# Changing a nanobody against a DUF1858 domain-containing protein

The target is a DUF1858 domain-containing protein from Veillonella montpellierensis. Everything said here about structure or binding is computed, not measured.

Target sequence: MKIRKDMPLVEALAVSPVIPEILVNYGMLCLFCNATEGVSVLEACKGHGMTESYVDDMIEDINDYLANITPEELENARDSIYASFNTYHGRM

Starting nanobody, which is the first best design so far: QVQLVESGGGLVQAGGSLRLSCAASGSSFRMPIVGWYRQAPGKQRELVAAITFLGRTKYADSVKGRFTLSRDNAKNTVYLQMNSLKPEDTAVYYCNVETLRDYWGQGTQVTVSS

Predicted complex (target, then binder):
């Protein structure tokens, strides 16, 4: 269960229900602005002003997290990550 | 305007402990990558420890095993627990938040007496 920066963004978003929320917290404020055009994770992140090295750090953070988390920890973390997302965006 | 608020610095005897905190003003500011840096008089600023949004950490060799970095995303706060402090740990400690650009706190003085 890994994502890659050259992977289509829509594929990465489908890897785990927490991926969208993590990307927003790293600064990808409009996840779906580029999702329909087949852009890669890296291309979408660069469109939000991220450097490639920042994207590399984010990808490593996500992949280390996914490799080491239990189903129970994922459910608890999702609640915490999702609460941050709702506070940031409010009602859409 | 984002303000990073550092706290927990002070004077402590060698072998003692301090806990530094870094918090951002405003509930909308995210802290995806947080680093603690330190600068002693006449020296260059150096990375002490860093933590990512999901909790992945790294430490300078000089502090491994003595310092522990953690975060509480609900409080939007990052903590540096400094144990077994040595006089060479004396420095101004700065919080850095890396988002799409870098943000820096004003620094907090840590002084370790022998």
């Amino acid at each position: 269960m890994k994502i890659r920066k050259d992977m289509p963004l829509v594929e990465a978003l489908a890897v785990s229900p927490v991926i969208p929320e993590i990307l927003v917290n790293y600064g990808m404020l409009c996840l779906f602005c580029n999702a329909t055009e087949g852009v890669s994770v890296l291309e979408a992140c660069k469109g939000h002003g991220m450097t490639e090295s920042y994207v590399d750090d984010m990808i490593e953070d996500i992949n280390d997290y996914l490799a080491n988390i239990t189903p129970e920890e994922l459910e608890n973390a999702r609640d915490s990550i999702y609460a941050s997302f709702n506070t940031y965006h409010g009602r859409m | 305007q984002v303000q990073l608020v550092e706290s927990g610095g002070g004077l402590v005897q060698a072998g003692g402990s301090l806990r530094l905190s870094c918090a951002a003003s405003g509930s909308s500011f995210r802290m995806p990558i947080v680093g603690w840096y330190r600068q002693a008089p006449g020296k260059q600023r150096e990375l002490v420890a860093a933590i990512t949004f999901l909790g992945r950490t790294k430490y300078a060799d000089s502090v491994k095993g003595r310092f522990t970095l953690s975060r509480d995303n609900a409080k939007n706060t990052v903590y540096l627990q400094m144990n077994s402090l040595k006089p060479e740990d004396t420095a101004v400690y700065y919080c850095n938040v890396e988002t799409l650009r870098d943000y820096w706190g004003q620094g907090t003085q840590v002084t370790v007496s022998s």

Residues are numbered sequentially along each chain shown, not by an antibody scheme.

## Trial 1: L54F and R56H

Two changes in CDR2 of the starting design: leucine 54 becomes phenylalanine and arginine 56 becomes histidine. Does the pair help?

Result: the variant is much less likely to bind, by the model, and is dropped. In the starting design, L54 lies against the target's I22, D61, I62 and Y65, and R56 forms salt bridges with the target's E60 and D64. The model finds no dependable placement for the variant. Histidine carries at most a weak positive charge near neutral pH, which probably suits this acidic patch less well, but the pair was not separated.

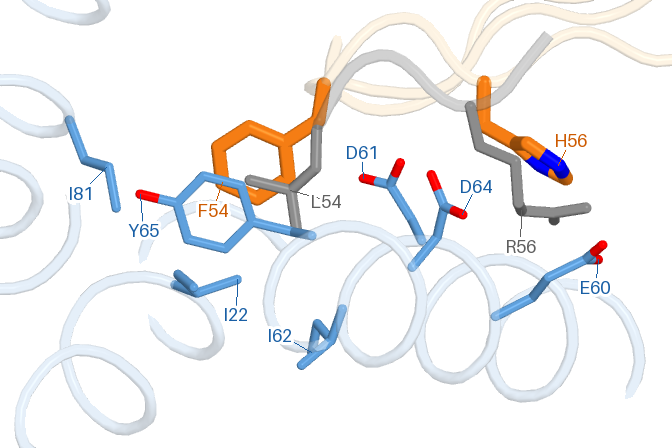
Close-up of L54F and R56H, with the old side chains gray, the new ones orange and the target's residues, including I22, E60, D61 and D64, blue. Throughout, dashed lines are the polar contacts of just the one model drawn; the text counts only contacts that most of the models share.

## Trial 2: R30K and T52W

Arginine 30 in CDR1 becomes lysine, and threonine 52 in CDR2 becomes tryptophan. What happens to predicted binding?

Result: predicted affinity rises, and both changes are carried forward. K30 keeps the hydrogen bond to the target's N25 but loses R30's contact with Y88. T52 had a hydrogen bond to the target's D61; W52 gives that up and lies against both D57 and D61. The larger side chain probably covers more of the target, though the trial cannot say which change matters.

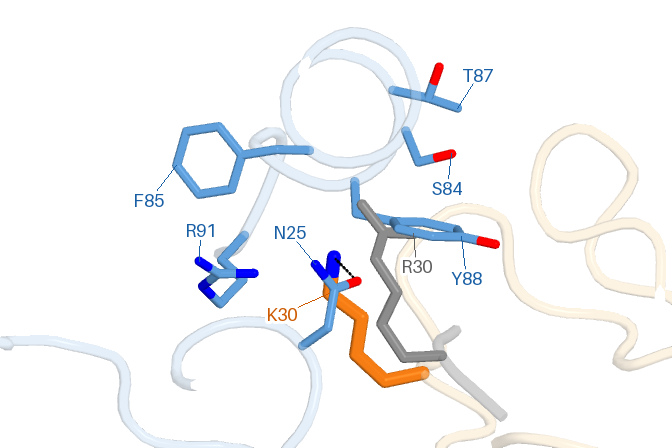
Close-up of R30K, with the target's N25 and Y88 among the residues drawn.

## Trial 3: K30I and L54Y

Now lysine 30 becomes isoleucine and leucine 54 becomes tyrosine. Is the new pair an advance on the best design so far?

Result: the pair is predicted to impair binding severely, so K30 and L54 stay. K30 had a hydrogen bond to the target's N25, and L54 sat among I22, D61, I62 and Y65. No reliable pose emerges for the variant, so its contacts cannot be compared. Tyrosine is bulkier and more polar than leucine, which may suit this partly greasy spot poorly.

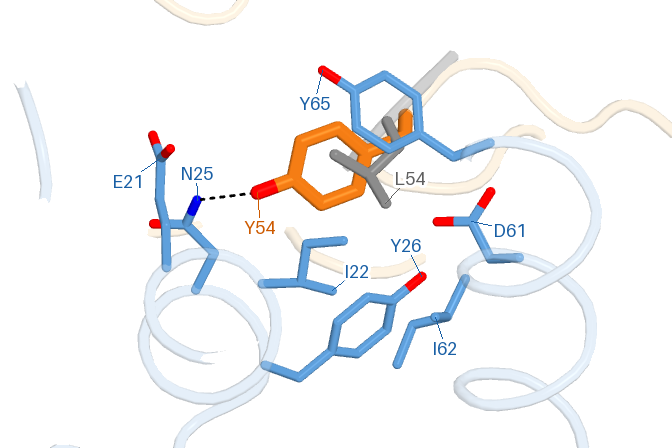
Close-up of L54Y, with the target's I22, N25, D61 and Y65 among the residues drawn.

## Trial 4: K30T and R56I

Lysine 30 becomes threonine, and arginine 56 becomes isoleucine. Is this variant more or less likely to bind?

Result: much less likely, by the model, and neither change is kept. Before the changes, R56 touches the target's E60 and D61 and makes salt bridges with E60 and D64, while K30 holds N25. The variant's position is left unresolved. Isoleucine has no charge to offer those acids, a likely handicap, although K30T may contribute.

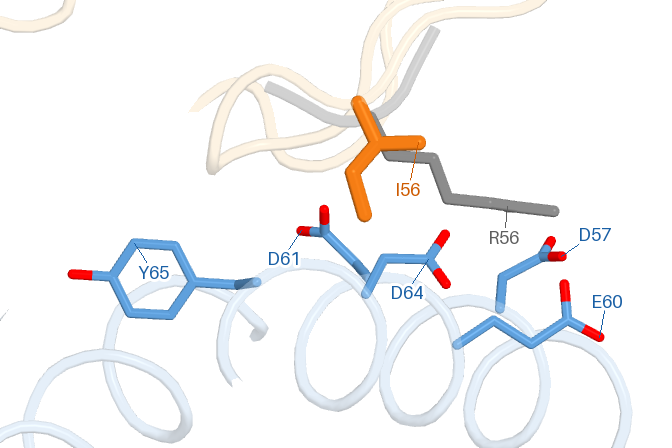
Close-up of R56I, with the variant laid onto the earlier design's pose and the target's E60, D61 and D64 among the residues drawn.

## Trial 5: L54F and R56W

Phenylalanine is placed at 54 again, this time with tryptophan at 56. How does the model judge two aromatic side chains here?

Result: predicted affinity falls sharply, and the best design so far is unchanged. The model cannot place this variant with confidence. Tryptophan is large but uncharged, so it cannot replace R56's salt bridges to the target's E60 and D64. That loss probably hurts, but L54F came with it and may share the blame.

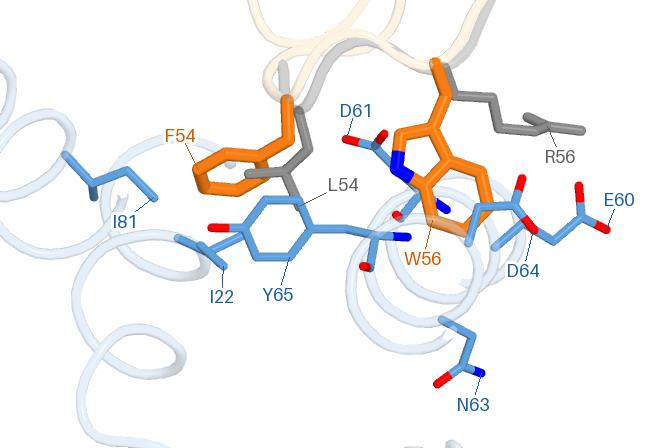
Close-up of L54F and R56W, with the variant laid onto the earlier design's pose and the target's I22, E60, D61 and D64 among the residues drawn.

## Trial 6: P32F and K58D

Proline 32 in CDR1 becomes phenylalanine, and lysine 58 in CDR2 becomes aspartate. Does the variant gain or lose?

Result: it loses heavily in predicted binding, and both changes are discarded. P32 rests against the target's Y26, whereas K58 has no lasting contact with the target. The variant gets no trustworthy pose. Phenylalanine may simply be too large where the compact proline sits, but K58D also reverses a charge, and the two effects cannot be told apart.

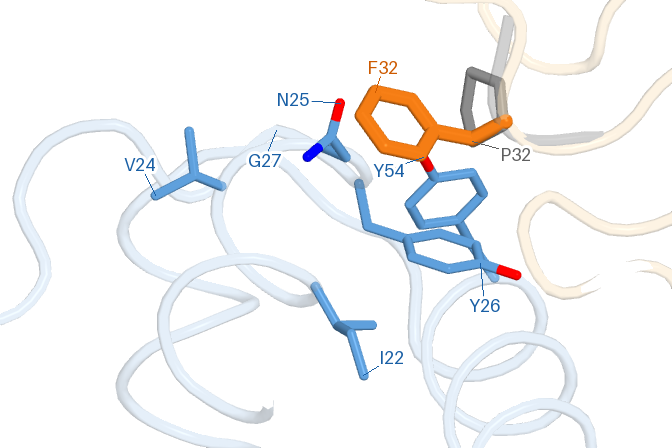
Close-up of P32F, with the variant laid onto the earlier design's pose and the target's Y26 and Y54 among the residues drawn.

## Trial 7: L54Y and T99A

Tyrosine returns at 54, now paired with threonine 99 of CDR3 becoming alanine. Where does this variant rank?

Result: below the best design so far, with a plain fall in predicted affinity, so it is not kept. Here the binding pose is resolved, but shifted. Y54 gains a hydrogen bond to the target's N25 and contact with Y26, keeps its backbone hydrogen bond to D61, and loses I62. Elsewhere, P32 gains the target's Y54 and W52 a hydrogen bond to the backbone of D57. Position 99 only grazes the target's Y54 before and after. The added contacts do not explain the fall.

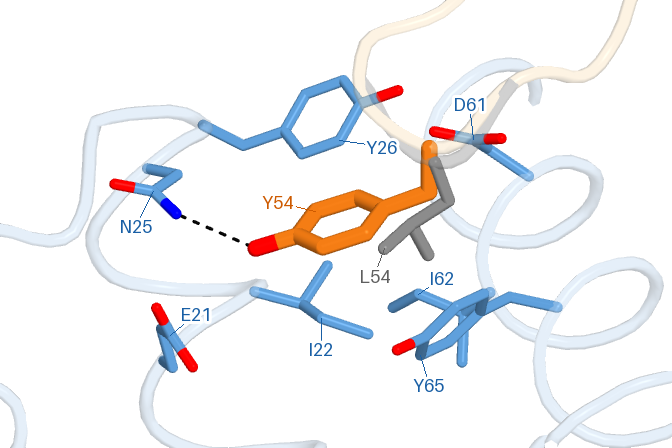
Close-up of L54Y, with the target's I22, N25, Y26 and D61 among the residues drawn.

## Trial 8: K30I and T99A

Isoleucine is tried again at 30, alongside alanine at 99. Does predicted binding move?

Result: hardly at all; the variant ranks about level and is not carried forward. I30 loses the hydrogen bond to the target's N25 but still lies against it, and A99 keeps the same faint contact with the target's Y54. That hydrogen bond may therefore add little in this setting, unless T99A offsets its loss.

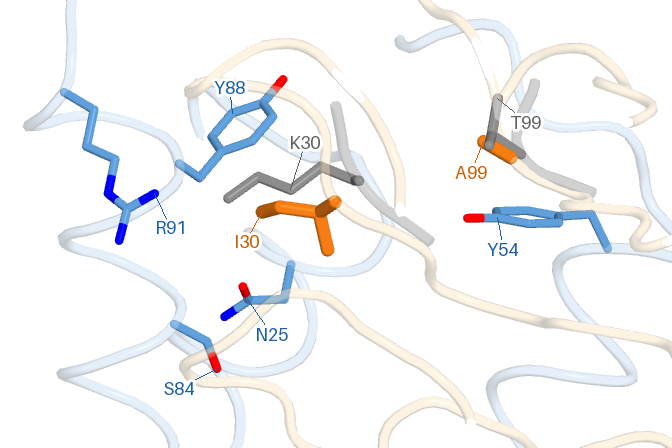
Close-up of K30I and T99A, with the target's N25 and Y54 among the residues drawn.

## Trial 9: W52D and E98Q

Tryptophan 52 becomes aspartate, and glutamate 98 in CDR3 becomes glutamine. One change adds a negative charge and the other removes one. What is the net effect?

Result: the variant is far less likely to bind, by the model, and W52 and E98 remain. W52 lies against the target's D57 and D61, so an aspartate there would probably be repelled. E98 touches the target's Y54 but has its own negative charge close to D57. Glutamine might ease that clash, yet no confident placement is available to show it.

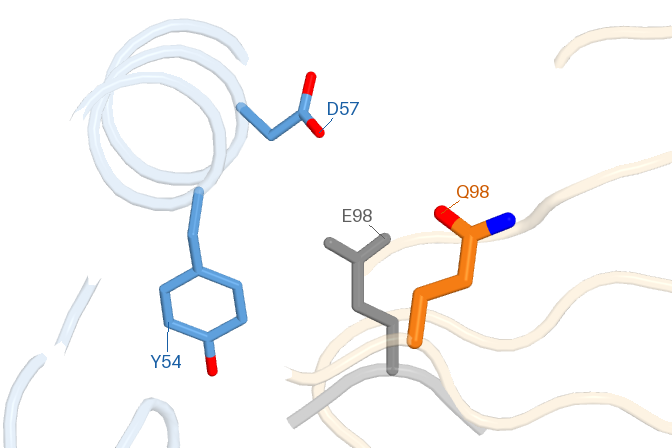
Close-up of E98Q, with the variant laid onto the earlier design's pose and the target's Y54 and D57 drawn.

## Trial 10: F53P and T99Y

Phenylalanine 53 in CDR2 becomes proline, while threonine 99 becomes tyrosine. Do these changes suit the target?

Result: they are predicted to impair binding badly, and are left out. F53 sits against the target's I22, N25 and Y26, and its backbone hydrogen-bonds to D61. The variant's pose is too uncertain to read. Proline is smaller and stiffer than phenylalanine, which may disturb this part of the loop, but T99Y is not ruled out as a cause.

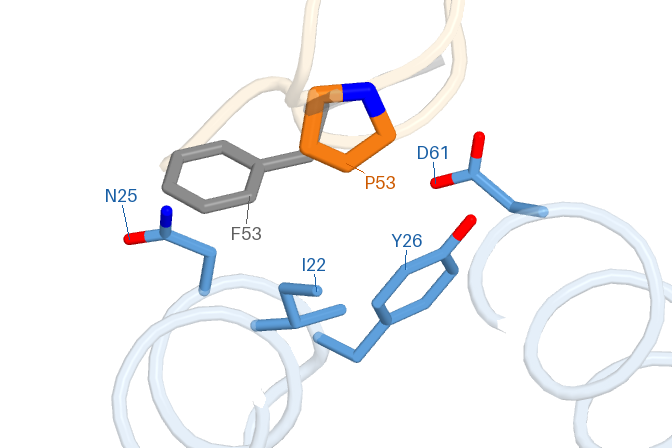
Close-up of F53P, with the target's I22, N25, Y26 and D61 drawn.

## Trial 11: P32W and T99M

Proline 32 becomes tryptophan, and threonine 99 becomes methionine. How do two larger side chains fare?

Result: predicted affinity drops steeply, and the best design so far still stands. P32 had rested on the target's Y26, and T99 had only a marginal contact with Y54. The model does not commit to a pose for the variant. Tryptophan's bulk is a plausible problem at 32, though the changes were tested only together.

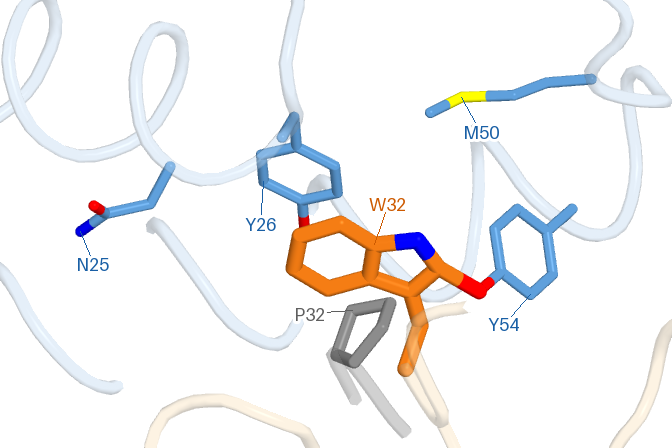
Close-up of P32W, with the target's N25, Y26, M50 and Y54 drawn.

## Trial 12: S27R and W52Y

Serine 27 in CDR1 becomes arginine, and tryptophan 52 becomes tyrosine. Can one aromatic side chain stand in for another?

Result: not in this pairing; the variant is less likely to bind, by the model, and is set aside. Y52 still lies against the target's D57 and D61, and position 27 has no steady contact either way. The pose shifts, but the contacts do not explain the decline. Tyrosine's smaller size may play a part.

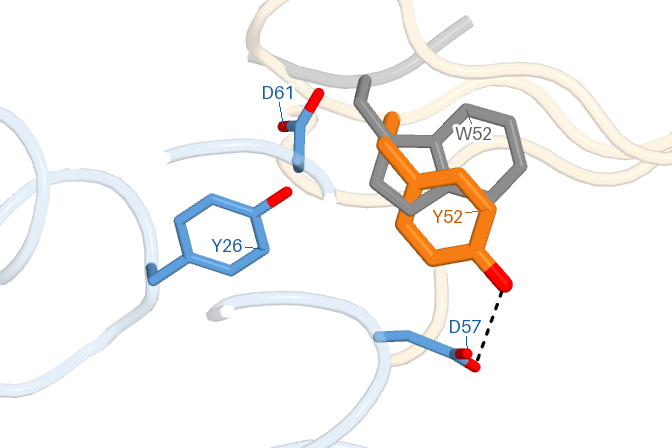
Close-up of W52Y, with the target's Y26, D57 and D61 drawn.

## Trial 13: G55P and T99S

Glycine 55 in CDR2 becomes proline, and threonine 99 becomes serine. What does the model make of them?

Result: binding is predicted to be much weaker, and neither change is retained. G55 makes only slight contact with the target's D61, and T99 only slight contact with Y54, so little direct contact was at stake. The variant cannot be placed reliably. Swapping flexible glycine for rigid proline may upset the loop, though this remains an inference.

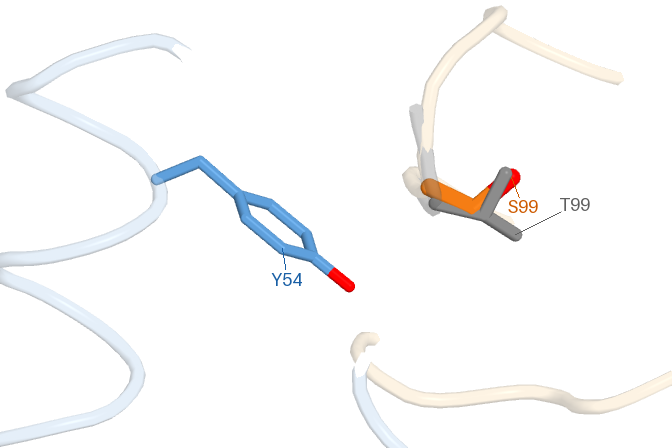
Close-up of T99S, with the variant laid onto the earlier design's pose and the target's Y54 drawn.

## Trial 14: S28G and R56Y

Serine 28 in CDR1 becomes glycine, and arginine 56 becomes tyrosine. Does the variant hold its ground?

Result: no, predicted affinity falls by a large margin, and R56 stays. S28 has no steady contact with the target in the best design so far, while R56 makes salt bridges with E60 and D64. No firm pose is found for the variant. Tyrosine cannot supply arginine's positive charge, which is the likelier trouble, though S28G is not cleared.

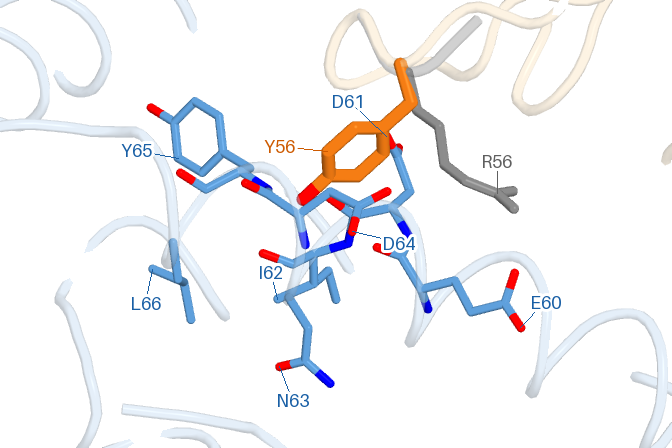
Close-up of R56Y, with the variant laid onto the earlier design's pose and the target's E60, D61 and D64 among the residues drawn.

## Trial 15: K30T and W52T

Threonine replaces both lysine 30 and tryptophan 52. Is the smaller pair an improvement?

Result: the model ranks it lower, and the pair is rejected. T30 hydrogen-bonds to the backbone of the target's N25 and touches Y88. T52 hydrogen-bonds to D61 but no longer reaches D57. F53 also loses its backbone hydrogen bond to D61, and R56 shifts its contact from D61 to D64. Losing tryptophan's broad surface probably costs more than the new hydrogen bonds return.

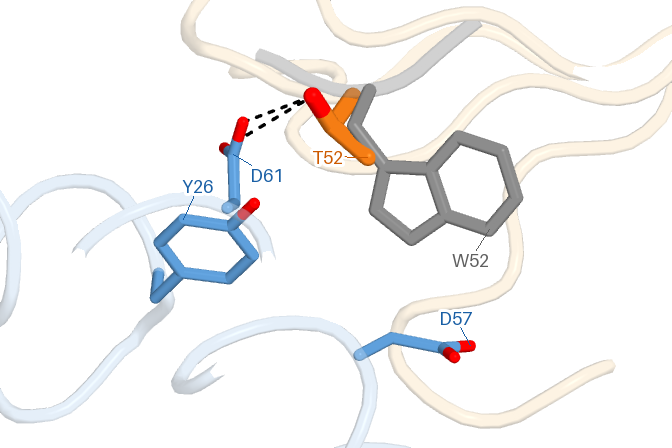
Close-up of W52T, with the target's Y26, D57 and D61 drawn.

## Trial 16: T99L and L100P

Two neighbors in CDR3 change: threonine 99 becomes leucine, and leucine 100 becomes proline. Which way does the prediction go?

Result: upward; the variant is more likely to bind, by the model, and both changes are carried forward. L99 makes light contact with the target's N25, Y26, G27 and Y54. L100 had touched only M50, while P100 reaches G49, M50 and Y54. The pose shifts and K30 loses its hydrogen bond to N25. Wider nonpolar contact from CDR3 may outweigh that loss.

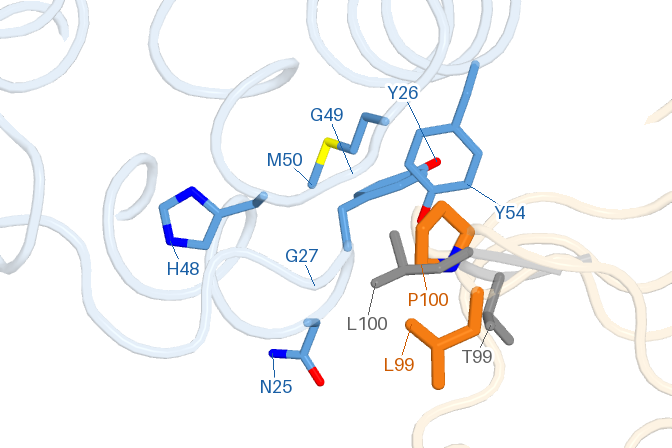
Close-up of T99L and L100P, with the target's Y26, G49, M50 and Y54 among the residues drawn.

## Trial 17: F53L and P100I

Phenylalanine 53 becomes leucine, and proline 100 becomes isoleucine. Does this pair add anything?

Result: it is predicted to improve binding, and it becomes the best design so far. L53 keeps the target's I22, N25 and Y26, adds I81, and retains the backbone hydrogen bond to D61. I100 adds G27 to its contacts with G49, M50 and Y54, and its backbone hydrogen-bonds to Y54. In the shifted pose, framework residue N73 meets Y82, while W52 leaves Y26. The two aliphatic side chains seem to fit well here, but their shares of the gain are unknown.

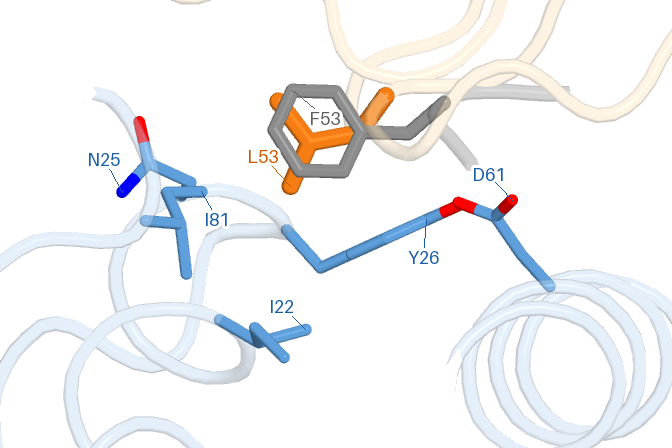
Close-up of F53L, with the target's I22, N25, Y26, D61 and I81 drawn.

## Trial 18: R56G and I100L

Arginine 56 becomes glycine, and isoleucine 100 becomes leucine. Can the design accommodate both?

Result: the variant is far less likely to bind, by the model, so R56 and I100 stay. G56 barely reaches the target's D61, and the salt bridges to E60 and D64 are gone. L100 has no steady contact with the target. The pose shifts, and K30, L53 and N73 lose their contacts with N25, I81 and Y82 respectively. Removing arginine's charge is a likely contributor, but I100L may be one too.

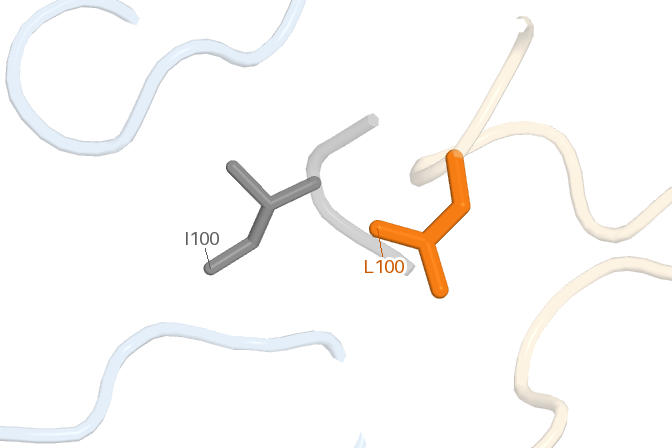
Close-up of I100L, with the old binder laid onto the new pose and no target residue close enough to be drawn.

## The best design overall

The variant from Trial 17 finishes best, and its predicted binding is far better than the starting design's. It differs from the start by R30K, T52W, F53L, T99L and L100I.

Final design: QVQLVESGGGLVQAGGSLRLSCAASGSSFKMPIVGWYRQAPGKQRELVAAIWLLGRTKYADSVKGRFTLSRDNAKNTVYLQMNSLKPEDTAVYYCNVELIRDYWGQGTQVTVSS

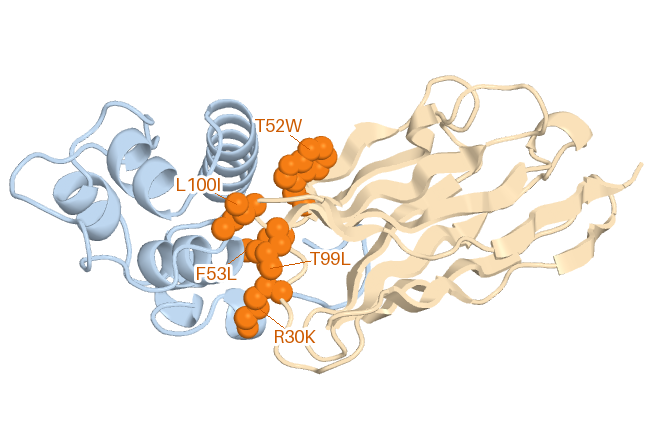
The whole final complex, with the target pale blue, the binder pale orange and the side chains that differ from the start shown as orange spheres.

## What this target wants from a binder

The predictions favor a positive charge at binder position 56, facing the target's E60 and D64. Histidine, isoleucine, tryptophan, tyrosine and glycine all came with large losses there, though always beside a second change.

At 52, they favor tryptophan against the target's D57 and D61. Tyrosine and threonine ranked lower in their pairs, and aspartate, which adds negative charge beside acids, came with a large loss.

Positions 53 and 54 favor leucine. L53 meets the target's I22, N25, Y26 and I81, and L54 meets a patch including I22, I62 and Y65. Phenylalanine also worked at 53, but proline there, or an aromatic side chain at 54, came with losses.

At 100, isoleucine against the target's G27, G49, M50 and Y54 is the best supported choice. At 32, compact proline against Y26 looks safer than phenylalanine or tryptophan. Position 30 is more forgiving: lysine is a sound choice, and isoleucine ranked level in one pairing.

What to avoid, then, is losing the charge at 56, adding negative charge at 52, crowding 32 or 54, and putting proline at 53 or 55. Because every trial changed two residues, these remain predicted preferences, and single changes would test them more cleanly.